# Nanobody mutations against a Bacillus phage protein

The target, a phage protein from Bacillus: MTRKEQFMELMKMTAIKGMTVFYFGVKMKDFPQEELIVNHVDNLDKKLEYIDKTYNDDMKHASGMVEITSFGHSLDMTTMPDDVIYEFDEEN

The starting nanobody, numbered sequentially rather than by an antibody scheme: QVKLEESGGGLVQAGGSLRLSCAASGRINSRYYLGWFRQTPGKERELVAAIRWRGGRTHYADSVKGRFTISRDNAKSTVYLQMNSLKPEDTAVYYCAAADLISAERYWGPGTQVTVSS

Co-folded model of the target and the binder:
């Protein structure tokens, strides 16, 4: 099972398991720190469609500049670390 | 689309200071990094400093830690690089950059020359 298949399988269970948030860590070329990006489950389908089209089986962006290095979902925002990036619906 | 324009470059003596500014126009969202790269002839651009558009997270190259400070003013869509204790090896063209952490898009300014004389 590829990393992308593992990602997609986990993410698709988000709403079914009653989770309200999903997240992924990203690492960009030239920047050493992983940044955690958190989304509300309402954005799940749109975000998964985008990731499926633009990231490969190793979870690297087609440009080679960004990799999704971790992923998961959570019951709500109370379990998320303090220093995360909250992504709003108007963005991909 | 994001457009970037640098200012504040110039000639300065070693030990001196300069402040670079980068004005951004266009939409910048919470998942952007803004920052400064520099380049000398024949070498690749190297990261100098970066700042998240939201929050307080910053990053610096080891060669500039303690001497350079990156900051931002979200209301003015502007990022600053305060460069203190300048050395001749800091001589380079400094480029402002904006990077989207998900789409991997990067935008560059035209660059500003910084020259540090000994």
């Amino acid at each position: 099972m590829t990393r992308k298949e593992q990602f997609m399988e986990l993410m698709k269970m988000t709403a079914i398991k009653g989770m309200t948030v999903f997240y992924f860590g990203v690492k960009m070329k030239d920047f050493p720190q992983e940044e955690l990006i958190v989304n509300h489950v309402d954005n799940l389908d749109k975000k998964l469609e985008y990731i499926d089209k633009t990231y490969n089986d190793d979870m690297k962006h087609a440009s080679g500049m960004v990799e999704i290095t971790s992923f998961g979902h959570s019951l709500d925002m109370t379990t998320m670390p303090d220093d995360v990036i909250y992504e709003f619906d108007e963005e991909n | 689309q994001v457009k970037l324009e640098e200012s504040g470059g110039g000639l300065v003596q070693a030990g001196g200071s300069l402040r670079l500014s980068c004005a951004a126009s266009g939409r910048i969202n919470s998942r952007y990094y803004l920052g400064w790269f520099r380049q000398t002839p024949g070498k690749e651009r190297e990261l100098v400093a970066a700042i998240r558009w939201r929050g307080g997270r910053t990053h610096y190259a080891d060669s500039v830690k303690g001497r350079f400070t990156i900051s931002r003013d979200n209301a003015k869509s502007t990022v600053y690089l305060q460069m203190n204790s300048l050395k001749p090896e800091d001589t380079a063209v400094y480029y402002c950059a904006a990077a989207d952490l998900i789409s991997a898009e990067r935008y560059w300014g035209p660059g500003t020359q910084v020259t540090v004389s000994s």

All structures and binding outcomes here come from prediction, not experiment.

## R57->D and R106->N

With R57->D and R106->N, predicted binding deteriorates sharply relative to the starting nanobody, which remains the template (the best design so far). In CDR2, R57 forms salt bridges with target E35 and D83. In CDR3, R106 pairs with target D30 and hydrogen-bonds to the target's K29 backbone. Both replacements only graze the target, and the pose shifts. Removing positive charge from an acidic surface is the likely cost.

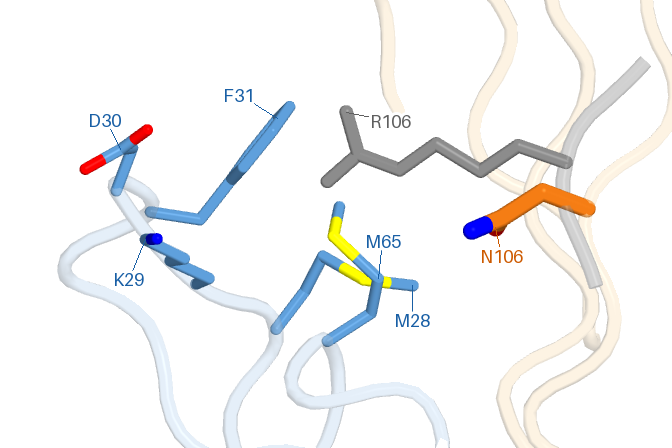
R106->N near target K29, D30 and M65, with the old side chain gray, the new one orange and target residues blue. Each close-up shows one of several predicted models, with close polar atoms joined by dashes; the text goes by what most predictions agree on, which may be fewer bonds.

## A104->G, E105->D and R106->Y

The CDR3 combination A104->G, E105->D and R106->Y is a predicted regression from the template. Y106 lies against target M28, F31 and M65 and hydrogen-bonds to D30, but cannot keep the salt bridge. G104 gives up alanine's packing on target H61 and V66, while D105 only brushes target M28. The added aromatic contact may not repay these losses.

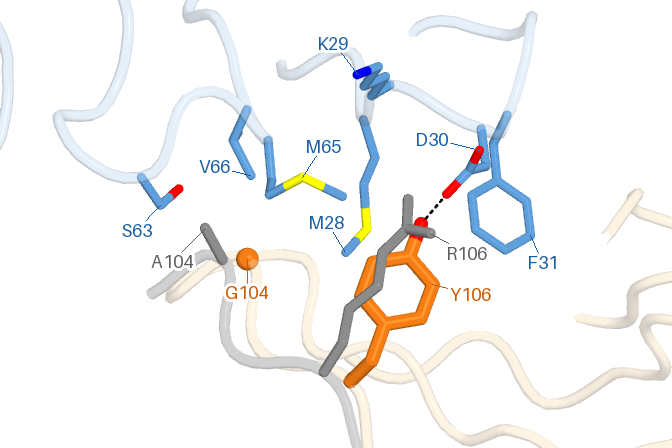
R106->Y and A104->G near target M28, D30, F31, M65 and V66.

## N29->F and Y33->I

Under N29->F and Y33->I, both in CDR1, predicted binding is better, and this design becomes the template. N29 has no steady partner, whereas F29 rests against target E90. I33 keeps tyrosine's packing on target F31 and E35 without its hydrogen bond to E35, so that bond seems dispensable. Either mutation could account for the gain.

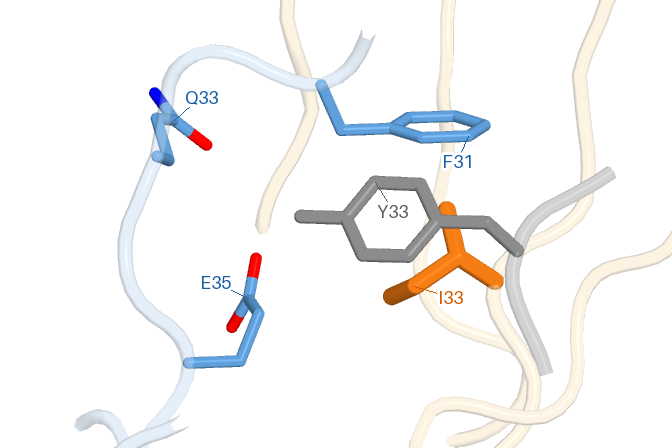
Y33->I beside target F31, Q33 and E35.

## R54->V, I102->L and A104->G

Put simply, R54->V, I102->L and A104->G are expected to make the nanobody stick more tightly, and all are carried forward. In CDR2, V54 finds a hydrophobic partner in target I85, where arginine had no lasting contact. L102 trades target I37 for K47 while keeping F24, Y50 and the backbone hydrogen bond to Y55. G104 makes only glancing contacts, but neighbouring S103 gains a backbone hydrogen bond to target S63. Their individual contributions are unresolved.

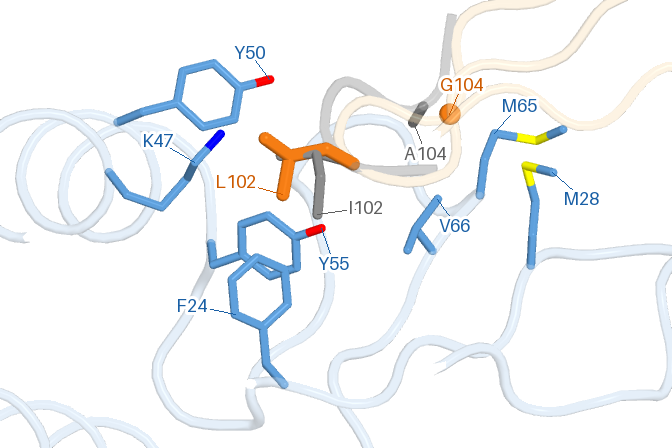
I102->L and A104->G near target F24, K47, Y50, Y55 and V66.

## G56->S and S103->T

Swapped into the template, G56->S and S103->T leave predicted binding about the same, and neither is kept. CDR2 position 56 makes no steady contact either way. T103 retains the backbone hydrogen bond to target H61, loses the one to S63 and adds packing on Y50, apparently an even exchange.

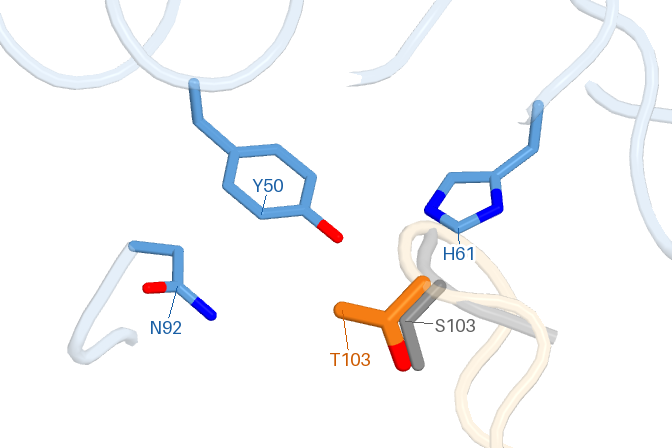
S103->T near target Y50, H61 and N92.

## R52->K and S103->Y

Predicted binding with R52->K and S103->Y worsens greatly. In CDR2, K52 keeps the salt bridge to target E35 and adds one to D83, but loses arginine's hydrogen bond to the V84 backbone. Y103 reaches target K47 and Y50, while binder L102 loses its own packing on Y50. Lysine's more limited hydrogen bonding or crowding by tyrosine could be responsible, though the contacts hardly explain so large a drop.

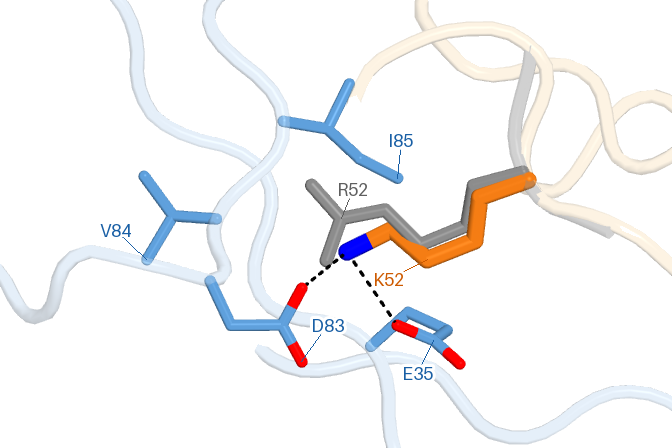
R52->K among target E35, D83, V84 and I85.

## F29->N and S103->T

With F29->N and S103->T, predicted binding deteriorates relative to the template. T103 again packs against target Y50, while N29 loses the ring's contact with target E91. Because S103->T appeared earlier in a neutral design, the missing phenylalanine is the likelier cause.

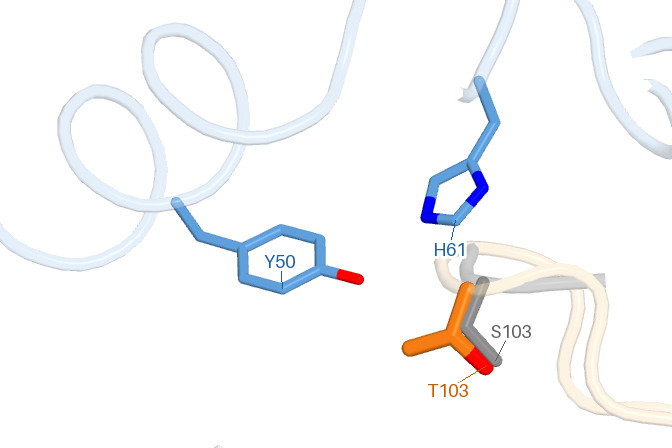
S103->T beside target Y50 and H61.

## R27->S and S103->G

The pair R27->S and S103->G is a computed step back from the template. In CDR1, R27 only skims target E90 and E91, and serine has no steady contact. G103 keeps the backbone bond to target H61 but not to S63. Weaker attraction to the glutamates or a looser CDR3 might explain the result.

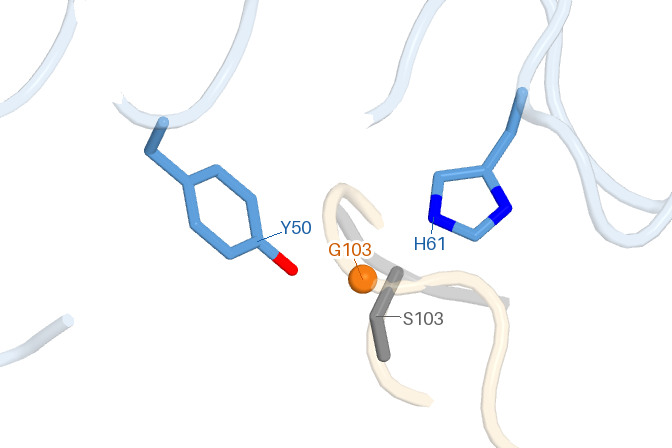
S103->G beside target Y50 and H61.

## F29->Y, R57->Y and S103->H

Under F29->Y, R57->Y and S103->H, modelled binding is worse. Y29 moves from target E91 to E90, and H103 packs against target Y50 and N92. Y57 still touches target Q33 but forfeits the salt bridges to E35 and D83 and a hydrogen bond to the E34 backbone. As with aspartate at this position, the lost positive charge is a plausible cause.

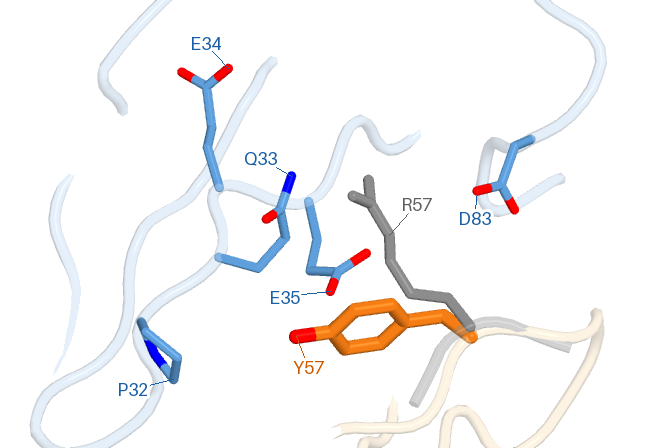
R57->Y near target Q33, E34, E35 and D83.

## F29->N and V54->I

Together, F29->N and V54->I are expected to make the nanobody stick less tightly. N29 again gives up the packing on target E91, and I54, though larger than valine, only grazes target I85. The recurring decline with asparagine supports a role for F29, although isoleucine may contribute.

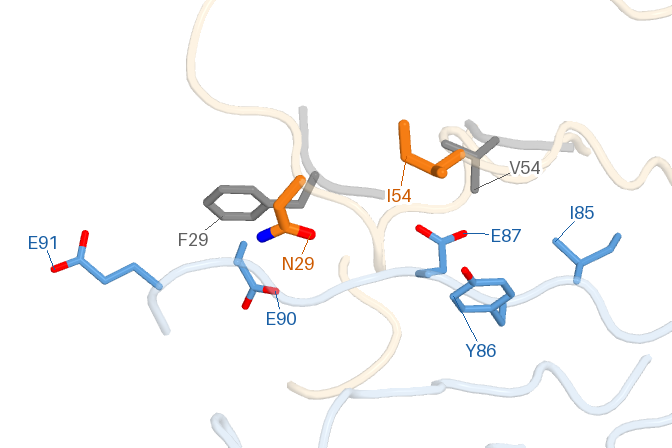
F29->N and V54->I near target I85, E87 and E91.

## R57->Q, D100->R and L101->Y

Introduced into the template, R57->Q, D100->R and L101->Y severely impair predicted binding. Neutral Q57 loses the salt bridges to target E35 and D83. In CDR3, R100 gains a hydrogen bond to target N92, while Y101 leaves target V26 and reaches I37 and I85. Binder R52 also loses packing on target E35. The missing R57 charge probably matters, and tyrosine may fit leucine's site poorly.

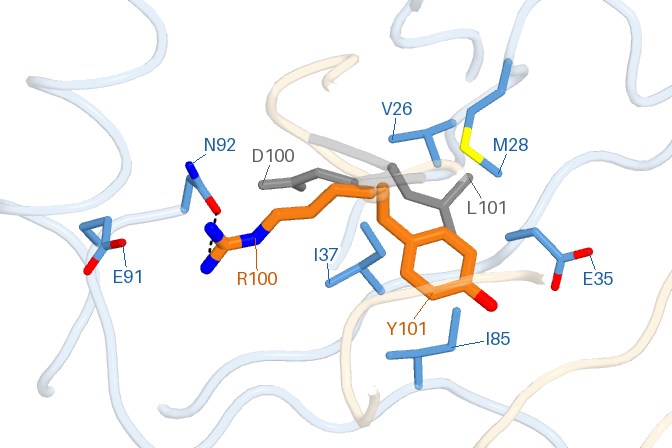
L101->Y and D100->R near target V26, M28, I37, I85 and N92.

## L101->S, L102->V and G104->D

Computed binding with L101->S, L102->V and G104->D worsens drastically, and the complex cannot be modelled reliably. In the template, the leucines cover a largely hydrophobic patch that includes target F24, V26, M28 and Y50. Shortening both and putting a charge near target M65 and V66 would plausibly undo this anchor, but no new contacts are available to confirm it.

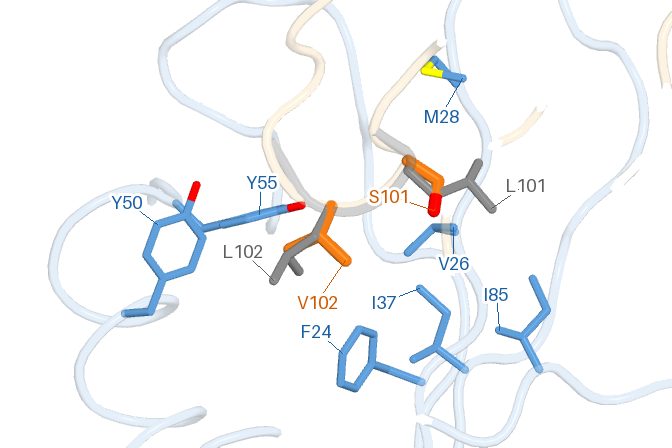
L102->V and L101->S, laid onto the template's pose, near target F24, V26, M28 and Y50.

## S30->N and R31->Y

With S30->N and R31->Y in CDR1, predicted binding falls below the template's. N30 exchanges serine's hydrogen bonds to target E91 for one to the Y86 backbone. Y31 packs against target E87 and E90 but loses the salt bridge to E87. Although the mutation removes a like charge near target K47, this acidic stretch seems better served by the original pair.

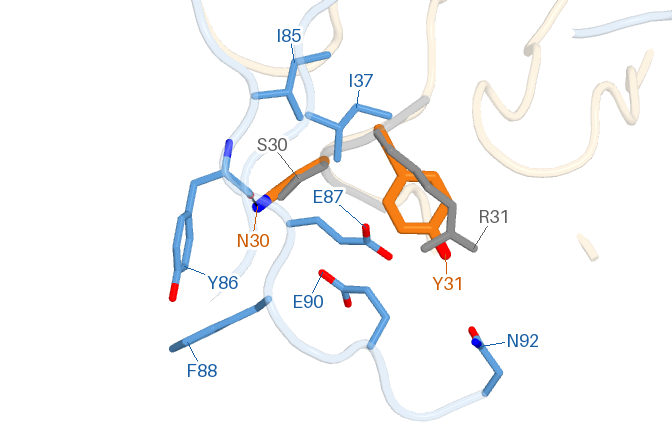
R31->Y and S30->N near target Y86, E87 and E90.

## I28->L and A99->G

The pair I28->L and A99->G is a predicted improvement and gives a new template. CDR1 position 28 has no steady target contact before or after. In CDR3, G99 surrenders alanine's packing on target M28 and F31, while binder R106 gains contact with F31 and binder R57 hydrogen-bonds to target Q33. The loops may settle differently, but the contacts do not clearly explain the gain.

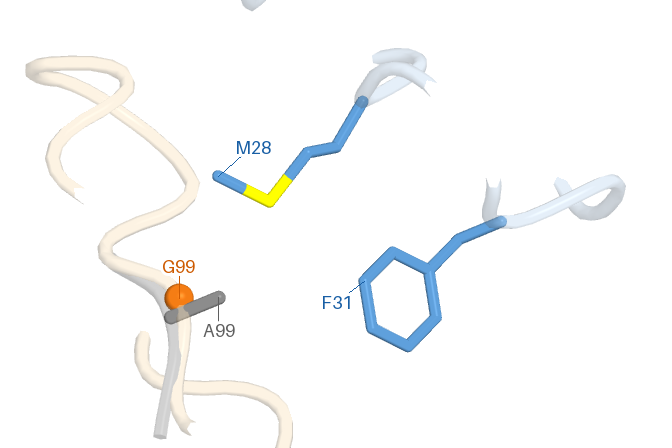
A99->G beside target M28 and F31.

## F29->N, S103->T and E105->D

Under F29->N, S103->T and E105->D, predicted binding is worse. T103 again adds packing on target Y50, and position 105 remains at the fringe of target M28. N29 only brushes target E91, while binder S30 loses its hydrogen bonds to E91 and binder R31 its salt bridge to target E87. F29 may therefore help hold CDR1 against the target's tail.

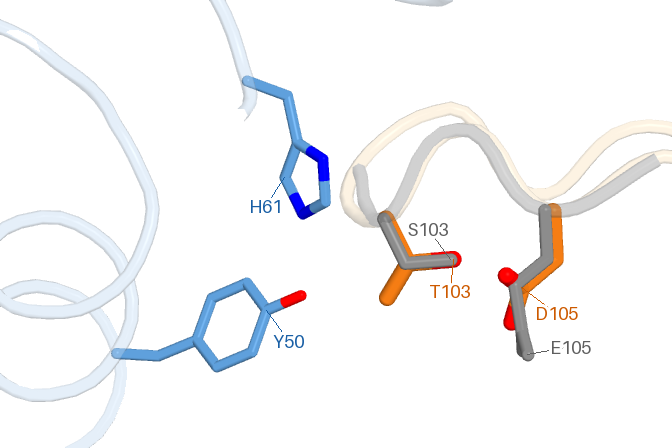
S103->T and E105->D near target Y50 and H61.

## R27->Y and L102->R

R27->Y and L102->R are expected to make the nanobody stick far less tightly. Y27 loses arginine's faint contact with target E90 and E91. R102 keeps packing on target Y50 and gains a salt bridge to E90, but abandons F24, I51 and Y55 and brings positive charge close to K47. Vacating this hydrophobic site is probably the main penalty.

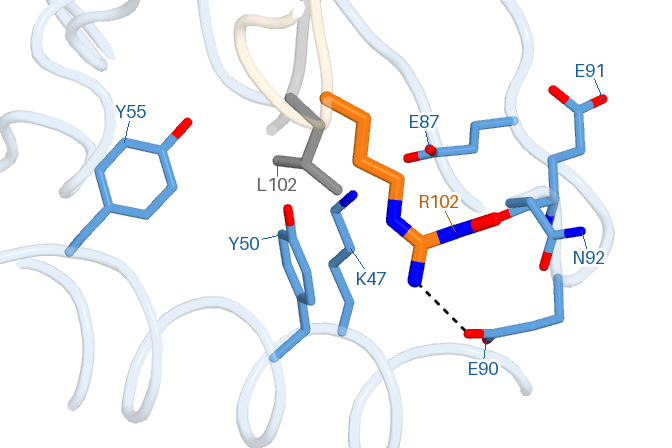
L102->R near target K47, Y50, Y55 and E90.

## The final design

The best design carries I28->L, N29->F, Y33->I, R54->V, A99->G, I102->L and A104->G. Its interface is modelled with confidence, and its predicted binding is far better than the starting nanobody's.

Final sequence: QVKLEESGGGLVQAGGSLRLSCAASGRLFSRYILGWFRQTPGKERELVAAIRWVGGRTHYADSVKGRFTISRDNAKSTVYLQMNSLKPEDTAVYYCAAGDLLSGERYWGPGTQVTVSS

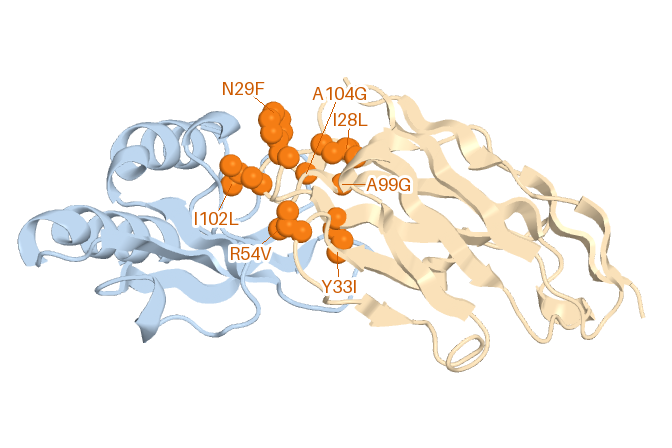
The final complex, with the target pale blue, the binder pale orange and side chains that differ from the start as orange spheres.

## What the predictions favor

Because the mutations come in groups, preferences at single positions are inferences. The predictions favor a hydrophobic CDR3 anchor, with binder L101 on target V26 and M28, and binder L102 among target F24, Y50, I51 and Y55. Binder I33, F37, L47 and A50 provide a nonpolar surface for target F31.

Around these patches, the target's acids appear to want arginine: binder R31 for E87, R52 and R57 for the E35 and D83 region, and R106 for D30. Binder F29 and S30 suit target E91 through packing and hydrogen bonding. Position 103 bonds to target H61 through its backbone and seems best kept as serine or threonine, while glycine is accommodated at 99 and 104.

The predictions argue against replacing these arginines, possibly even with lysine, and against asparagine at 29, large rings at 103, and shortened or charged side chains in place of the CDR3 leucines.